Antibody substitutions against a Gamasina thioredoxin domain-containing protein

The target is a thioredoxin domain-containing protein from Gamasina mites, possibly just one domain of it.

Target sequence: MPMFRTCFFSAISAFRRSVNAPTPLNSYRNVSVTAWRADMFTIQDENDFKEKVLKSDKPVVVNFKATWCGPCKLLTPRLEKIMDSRNSSMHFAKVDIDDNAELAMEFSIDAVPAILTFKGGKLVDKVIGSKDDDQLIALVDKLK

Starting antibody Fv: VH: EVQLQESGAELMKPGASVKISCKATGYTVTDFFMEWIKQRPGHSLEWIGEIYPEIGLIYYNEKVKGKVTFTADASSNTAYMQLSSLTSEDSAVYYCARGGTGFDYWGQGTTLTVSS VL: DIELTQSPATLSVTPGDSVSLSCRASQSVSDSLHWYQQKSHESPRLLIKYVSQSLSGIPSRFSGSGSGTDFTLSINSVETEDFGVYFCQQSRSTPETFGGGTKLDIK

In silico complex, binder last:
Amino acid sequence: MPMFRTCFFSAISAFRRSVNAPTPLNSYRNVSVTAWRADMFTIQDENDFKEKVLKSDKPVVVNFKATWCGPCKLLTPRLEKIMDSRNSSMHFAKVDIDDNAELAMEFSIDAVPAILTFKGGKLVDKVIGSKDDDQLIALVDKLK
Amino acid sequence: EVQLQESGAELMKPGASVKISCKATGYTVTDFFMEWIKQRPGHSLEWIGEIYPEIGLIYYNEKVKGKVTFTADASSNTAYMQLSSLTSEDSAVYYCARGGTGFDYWGQGTTLTVSS
Amino acid sequence: DIELTQSPATLSVTPGDSVSLSCRASQSVSDSLHWYQQKSHESPRLLIKYVSQSLSGIPSRFSGSGSGTDFTLSINSVETEDFGVYFCQQSRSTPETFGGGTKLDIK
């Protein structure tokens, strides 16, 4: 089924709620020679976002996406490539909106792909939809 | 240089309320989580909760639900913790700390004594 | 709540000895495990964040290791200024929790 340029869904804010969830997925995996990257990661839950994005001492580029989103499949690899050359000064976080619906609602993400940038715990830019490489580079380098 | 300066020691009666201040210098208090930690004599550290003032995000430890209120004032660069309905179990040293990747800066601690 | 169990409760050593302090979590905390030092009559001081990340101003004799549920703080060649209590802390799950502490005493 073809995806539109931007995929829409309802947004409801829930970021203000206390996060007090026992996670059924709390197993720790110490595997694979390529499993760990401190500079590039997938957000597991709202507390993970708080710790790795909001409390980060480096700028963070956050890509909101979904597995059903065709344009996301094209954007994410391009953004990964751009971020890889900047991995010593910035972090890249990926958020699946189906796993993190409350985060999507808190930041008013009503369409994917979306890119949010953070510096010092503050939201700097929010960009919805597909972007070309020059636009992505400009967005990322603004955080320098 | 980042510093957190807490208000001075308090001697309180049971049932009263107290407001502990934590003044930040060297950074803007609204840009970071502020953590609050309790330490009773001879005990470990107990996380009370945190506030991210920029967007009004607050988390309380469930154990202190209804006893504690966090606020922050951007104009004075100060965070506050109010404790209500004091009992002898509230006698402790209370710390504020900056919440980053780890709690990297701590206040000097505020000793609260609740006596009958 | 994630319980952090530190052992031993007290460790008596002579300056120059090397020591290892254990922190065990009741469930995985991933790499969200941090170490603090608290000297008598002082506030805690962050030593190591995220298992093994060093901080500016912390002596290189402090190092951290571990994964999953088992973590270790190592102090190579203990100095007299190192005596005090050491706490581990997890930030993976709310409420954030601390271990009971290991007291490092002079022998």
């Amino acid at each position: 089924m073809p995806m539109f340029r931007t995929c829409f869904f309802s947004a409801i804010s829930a970021f203000r709620r206390s996060v007090n969830a026992p996670t059924p997925l709390n197993s720790y995996r110490n595997v694979s020679v390529t499993a760990w990257r401190a500079d590039m990661f997938t957000i597991q839950d709202e507390n993970d976002f708080k710790e790795k994005v909001l409390k980060s001492d480096k700028p963070v580029v956050v890509n909101f996406k979904a597995t059903w989103c065709g344009p996301c499949k094209l954007l994410t690899p391009r953004l990964e490539k751009i971020m890889d050359s900047r991995n010593s000064s910035m972090h890249f976080a990926k958020v699946d909106i189906d796993d993190n619906a409350e985060l999507a609602m808190e930041f008013s993400i009503d369409a994917v792909p979306a890119i949010l940038t953070f510096k010092g715990g503050k939201l700097v830019d929010k960009v919805i939809g597909s972007k070309d490489d020059d636009q992505l580079i400009a967005l990322v380098d603004k955080l320098k | 240089e980042v510093q957190l300066q807490e208000s001075g020691a308090e001697l309180m009666k049971p049932g009263a309320s107290v407001k502990i201040s934590c003044k930040a210098t060297g950074y803007t208090v609204t840009d970071f989580f502020m953590e609050w930690i309790k330490q009773r004599p001879g005990h470990s550290l107990e996380w009370i909760g945190e506030i991210y003032p920029e967007i009004g995000l607050i988390y309380y430890n469930e154990k202190v639900k209804g006893k504690v209120t966090f606020t922050a004032d951007a104009s004075s660069n100060t965070a506050y913790m109010q404790l209500s309905s004091l009992t002898s179990e509230d006698s402790a040293v209370y710390y504020c700390a900056r919440g980053g990747t780890g709690f990297d800066y701590w206040g000097q601690g505020t000793t609260l004594t609740v006596s009958s | 709540d994630i319980e952090l169990t530190q052992s031993p409760a007290t460790l008596s050593v002579t300056p120059g000895d090397s020591v290892s302090l254990s922190c065990r979590a009741s469930q995985s905390v991933s790499d969200s495990l941090h170490w603090y030092q608290q000297k008598s009559h002082e506030s805690p001081r962050l030593l190591i964040k995220y298992v093994s990340q060093s901080l500016s101003g912390i002596p290189s004799r402090f190092s951290g290791s571990g994964s999953g549920t088992d973590f270790t703080l190592s102090i190579n060649s203990v100095e007299t200024e190192d005596f005090g209590v050491y706490f581990c802390q997890q930030s993976r799950s709310t409420p954030e929790t601390f271990g009971g502490g290991t007291k490092l005493d002079i022998k």

Numbering runs sequentially along each chain. Binder residues are marked VH or VL, and all others belong to the target. Every structure and change in binding here is computed, not measured.

The starting design straddles a charged helical stretch. VH Phe33 lies against Lys50, Leu54 and Lys55, while VH Glu35, VH Glu50 and VL Glu96 form salt bridges with one or both lysines. VL Ser32, VL Tyr50 and VL Ser91 hydrogen-bond to Glu51, and CDR-L3 holds Asp45 and Asn47. Nearby, VH Tyr52 meets the Gly121 backbone and VH Asp31 pairs with Lys122. Each round is compared with the parent sequence, the best design so far.

Round 1. Is VH Tyr59→Trp a gain, a loss or neutral for binding? Prediction: neutral. Either ring at this CDR-H2 position rests on Lys50, so the larger one seems to add nothing. Elsewhere, a salt bridge from VL Lys49 to Asp57 disappears. Tyrosine stays.

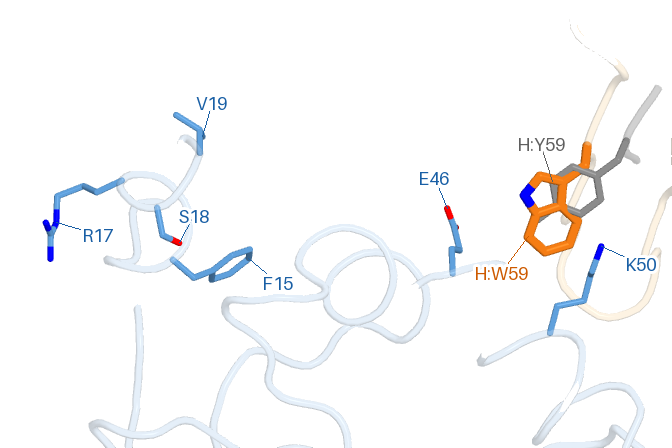
VH Tyr59→Trp near Lys50 and Glu46, with the old side chain gray, the new one orange and target residues blue. Throughout, dashed lines are the polar contacts of just the one model drawn; a bond that most other predictions lack is treated as absent in the text.

Round 2. Does VH Ile55→Leu give better affinity than the parent sequence has? Prediction: yes, better affinity. Isoleucine makes no lasting contact from this CDR-H2 position, whereas leucine reaches Leu54 and Phe107. Branching farther from the backbone probably helps it meet this hydrophobic patch. Although VH Tyr59 slips off Lys50, leucine is carried forward.

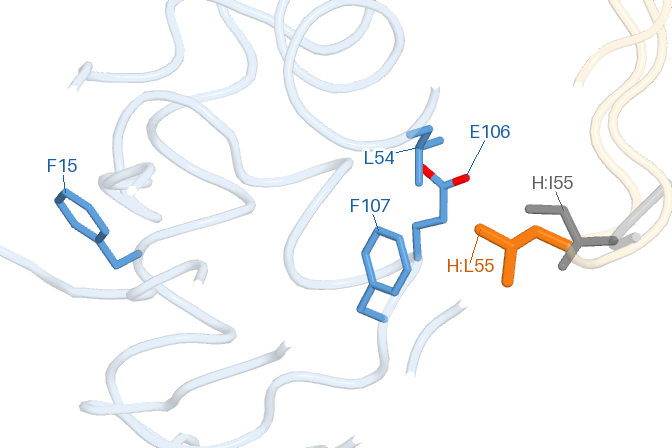
VH Ile55→Leu with Leu54, Glu106 and Phe107.

Round 3. Is binding enhanced by VH Leu55→Val? Prediction: no, greatly diminished. Leucine touches Leu54 and Phe107, but the valine variant cannot be placed reliably, so its contacts are unknown. Valine is shorter and, like isoleucine, branches next to the backbone, a shape that may suit this spot poorly. Leucine stays.

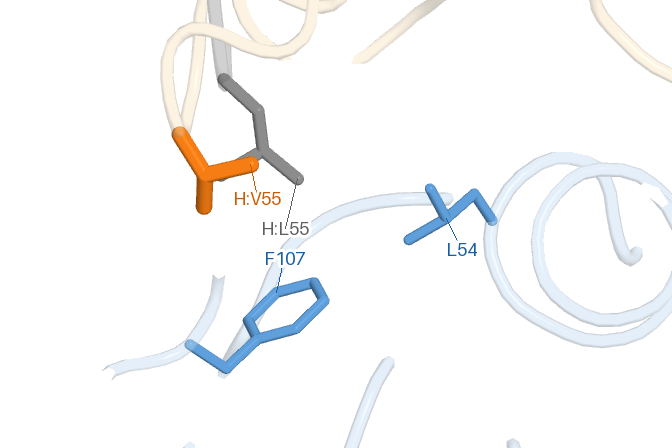
VH Leu55→Val with Leu54 and Phe107.

Round 4. Would you say VL Ser32→Trp pushes affinity up or down? Prediction: down. The small CDR-L1 serine hydrogen-bonds to Glu51. With tryptophan, no trustworthy model of the complex emerges, so crowding by the bulky ring is only a possible explanation. Serine is retained.

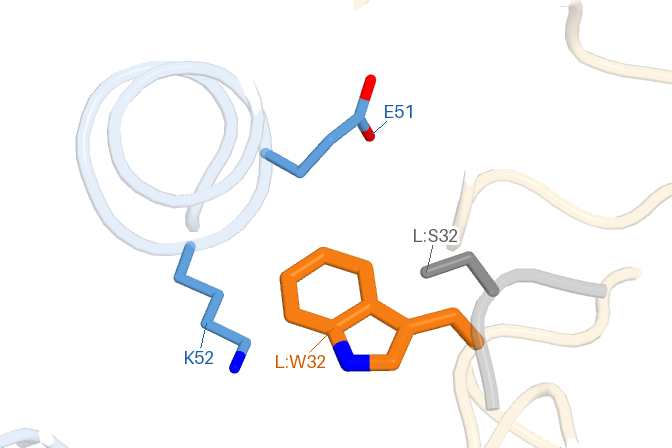
VL Ser32→Trp with Glu51 and Lys52.

Round 5. How would you label VL Ser28→Lys for binding: gain, loss or neutral? Prediction: neutral. Neither residue engages the target consistently from this part of CDR-L1, and the added charge finds no partner. VH Tyr52 settles against Gly121, to no evident benefit. The parent sequence stands.

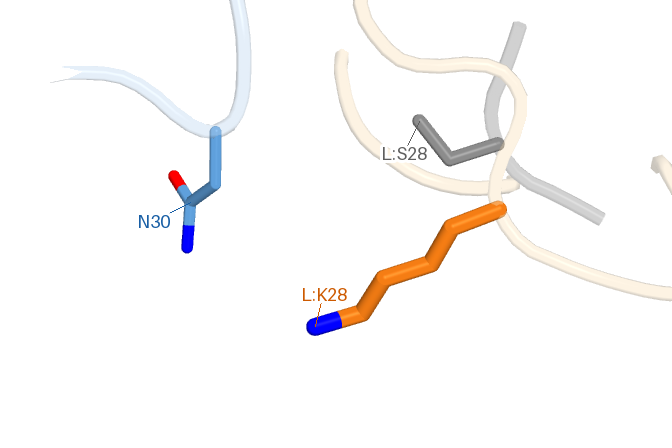
VL Ser28→Lys with Asn30.

Round 6. Does VL Ser32→Asn improve on the affinity of the parent sequence? Prediction: no, about equal affinity. Asparagine gives up serine's hydrogen bond and only grazes Asp48, Glu51 and Lys52. Glu51 loses contact with VL Tyr50, rests against VL Ser91 and lies near the like charges of VH Glu50 and VL Glu96. The serine bond thus seems dispensable, suggesting that tryptophan's difficulty is its bulk. Serine stays.

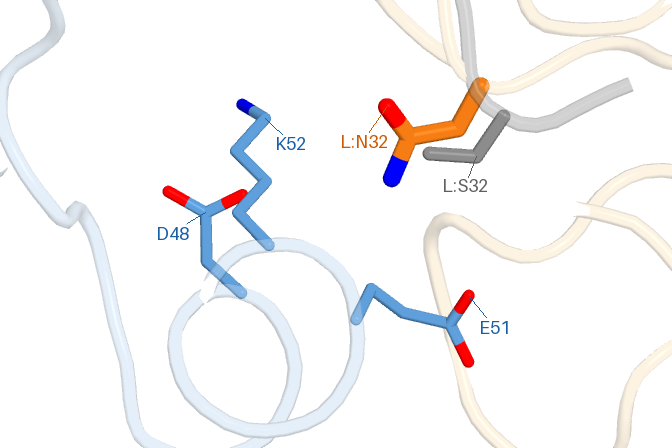
VL Ser32→Asn with Asp48, Glu51 and Lys52.

Round 7. Does VH Asp31→Ser enhance binding? Prediction: yes, enhanced. In the parent sequence, this CDR-H1 aspartate leans on Lys122 without its original salt bridge. Serine merely brushes Gly120 and Lys122, but VH Glu54 now pairs with that lysine, so removing a competing acid may help. VL Asp31 also meets Trp36, while VH Tyr52 loses its bond to Gly121 and VH Leu55 leaves Leu54. Serine joins the parent sequence.

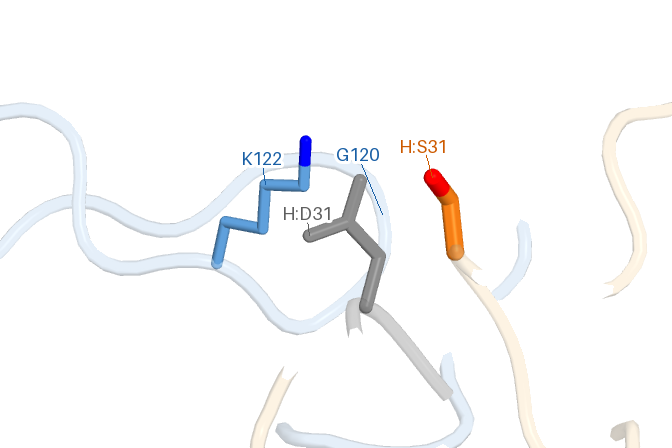
VH Asp31→Ser with Gly120 and Lys122.

Round 8. Which way do you think VH Thr101→Trp moves affinity? Prediction: up, by a large margin. From CDR-H3, threonine scarcely reaches Lys55. Tryptophan nestles against Phe41, Lys52, Lys55, Ser56 and His91 and hydrogen-bonds to the backbone of Glu51 and Lys52. Its broad ring and NH donor plausibly fill a recess between helix and strands. The antibody shifts: VL Ser30 bonds to Gln44, while Glu51 trades VL Ser32 and VL Tyr50 for packing with VL Ser91 and sits near VH Glu50. Tryptophan is adopted.

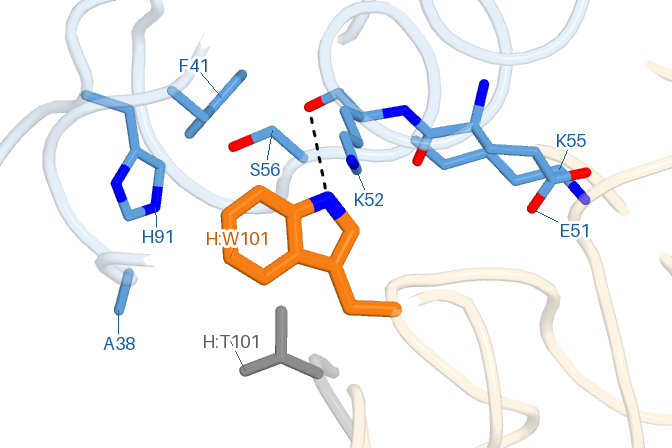
VH Thr101→Trp with Phe41, Glu51, Lys52, Lys55, Ser56 and His91.

Round 9. Classify VH Leu57→Arg as a gain, a loss or neutral for binding. Prediction: neutral. The CDR-H2 leucine only skims Leu54, whereas arginine lies against it and forms a salt bridge with Glu106. The cost of stripping water from those charges may cancel the benefit. Leucine remains.

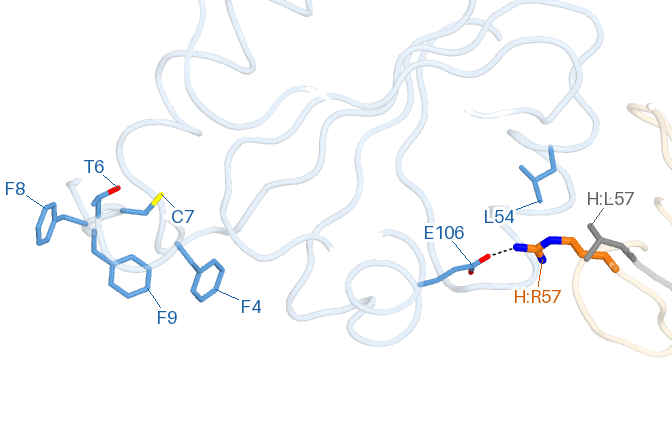
VH Leu57→Arg with Phe4, Leu54 and Glu106.

Round 10. Is affinity better with VH Phe103→Tyr than in the parent sequence? Prediction: no, about equal. Neither ring at this CDR-H3 position keeps in touch with the target, so the added hydroxyl has nothing there to bond with. Phenylalanine is kept.

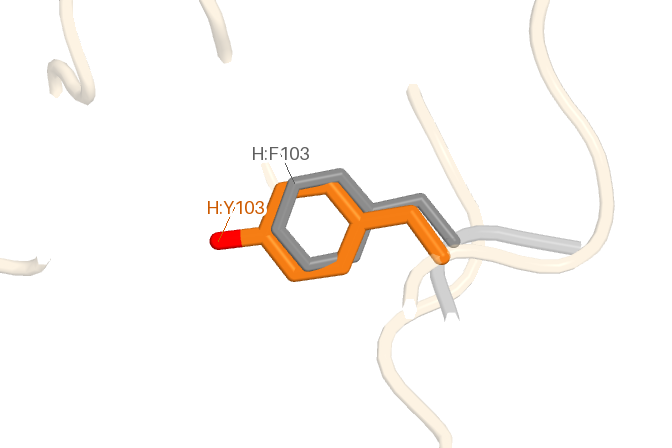
VH Phe103→Tyr, with no target residue close enough to draw.

Round 11. Is binding enhanced by VH Trp101→Leu? Prediction: no, sharply diminished. Leucine touches only Glu51, forfeiting tryptophan's extensive packing and both backbone bonds. As the antibody repositions, VL Ser32 and VL Ser91 regain hydrogen bonds to Glu51, but VL Ser30 releases Gln44 and VL Asp31 loses a salt bridge with Lys52. Hydrophobicity alone appears insufficient here. Tryptophan stays.

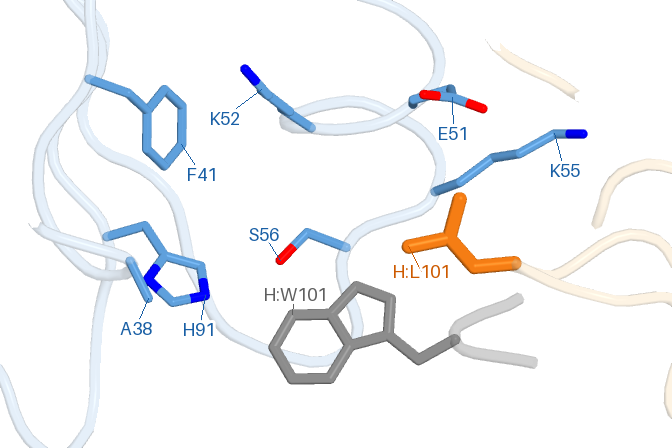
VH Trp101→Leu with Phe41, Glu51, Lys52, Lys55 and His91.

Round 12. In your view, does VH Tyr52→Leu send affinity up or down? Prediction: far down. In the parent sequence, this CDR-H2 tyrosine hydrogen-bonds to the Gly120 backbone. Leucine, shorter and without a hydroxyl, hardly reaches Gly121, and the binding orientation changes. Tyrosine probably anchors the antibody to this loop, though ring and hydroxyl are not tested separately. It is retained.

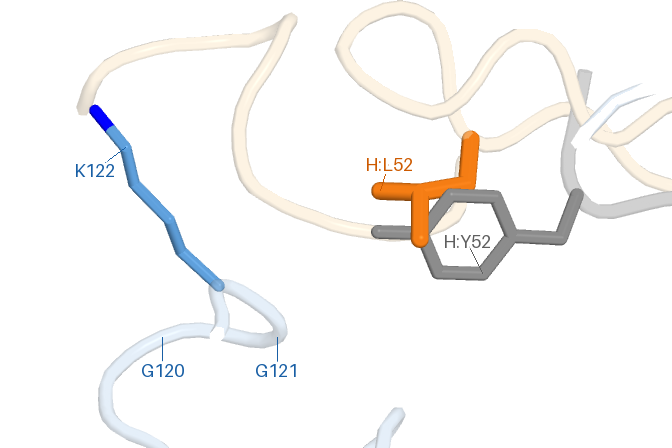
VH Tyr52→Leu with Gly120, Gly121 and Lys122.

Round 13. Would you call VL Thr94→Gln a gain, a loss or neutral for binding? Prediction: neutral. Threonine in CDR-L3 hydrogen-bonds to Asn47, while the longer glutamine only glances off Asn47 and Lys50. VH Phe33 also parts from Leu54. The contacts do not explain why these losses cost so little. Threonine remains.

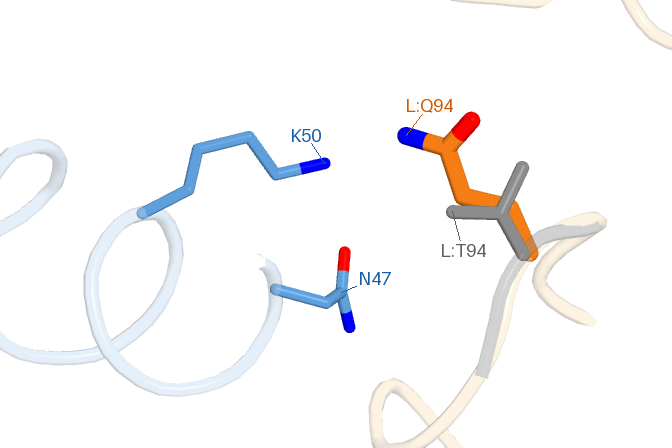
VL Thr94→Gln with Asn47 and Lys50.

Round 14. Does VL Ser93→Thr give better affinity than the parent sequence has? Prediction: no, about equal affinity. Both small CDR-L3 side chains make only faint contact with Asn47, and the extra methyl group adds no interaction. Serine stays.

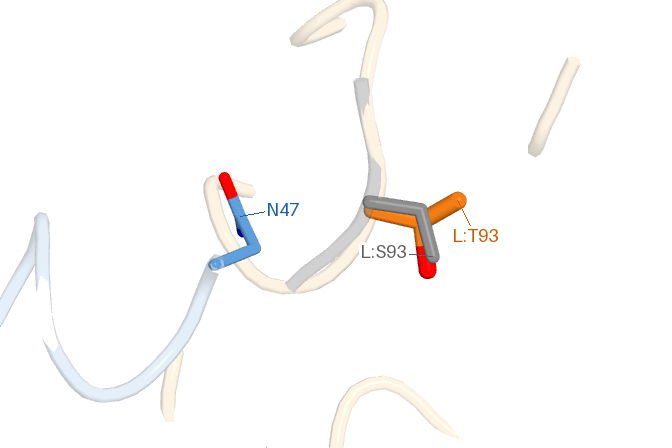
VL Ser93→Thr with Asn47.

The best design overall is VH Asp31→Ser + VH Ile55→Leu + VH Thr101→Trp. Its interface is modelled with confidence, and it is predicted to bind far better than the starting design.

Final sequence: VH: EVQLQESGAELMKPGASVKISCKATGYTVTSFFMEWIKQRPGHSLEWIGEIYPELGLIYYNEKVKGKVTFTADASSNTAYMQLSSLTSEDSAVYYCARGGWGFDYWGQGTTLTVSS VL: DIELTQSPATLSVTPGDSVSLSCRASQSVSDSLHWYQQKSHESPRLLIKYVSQSLSGIPSRFSGSGSGTDFTLSINSVETEDFGVYFCQQSRSTPETFGGGTKLDIK

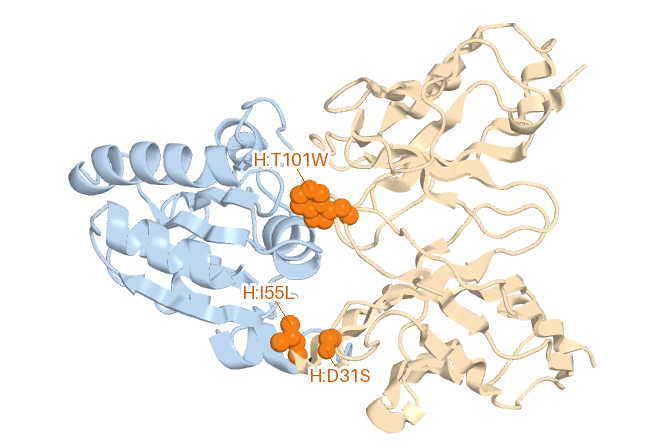
The whole final complex, with the target pale blue, the binder pale orange and side chains that differ from the start as orange spheres.

Against this target, the predictions favor a large aromatic hydrogen-bond donor at VH 101, set against Phe41, His91 and the helix, and tyrosine at VH 52, reaching the Gly120 backbone. They prefer leucine at VH 55, although its hydrophobic contacts do not persist in the final model, and serine over aspartate at VH 31, leaving Lys122 to VH Glu54.

The supporting contacts, largely untested by substitution, are aromatic packing from VH Phe33 and VH Tyr59, acids at VH 35, VH 50 and VL 96 facing Lys50 or Lys55, VL Asp31 paired with Lys52, and CDR-L3 polar bonds to Asp45 and Asn47.

The predictions argue against leucine at VH 52 or VH 101, valine at VH 55 and tryptophan at VL 32, and show little to gain from the substitutions tried at VH 57, 59 and 103 or VL 28, 93 and 94.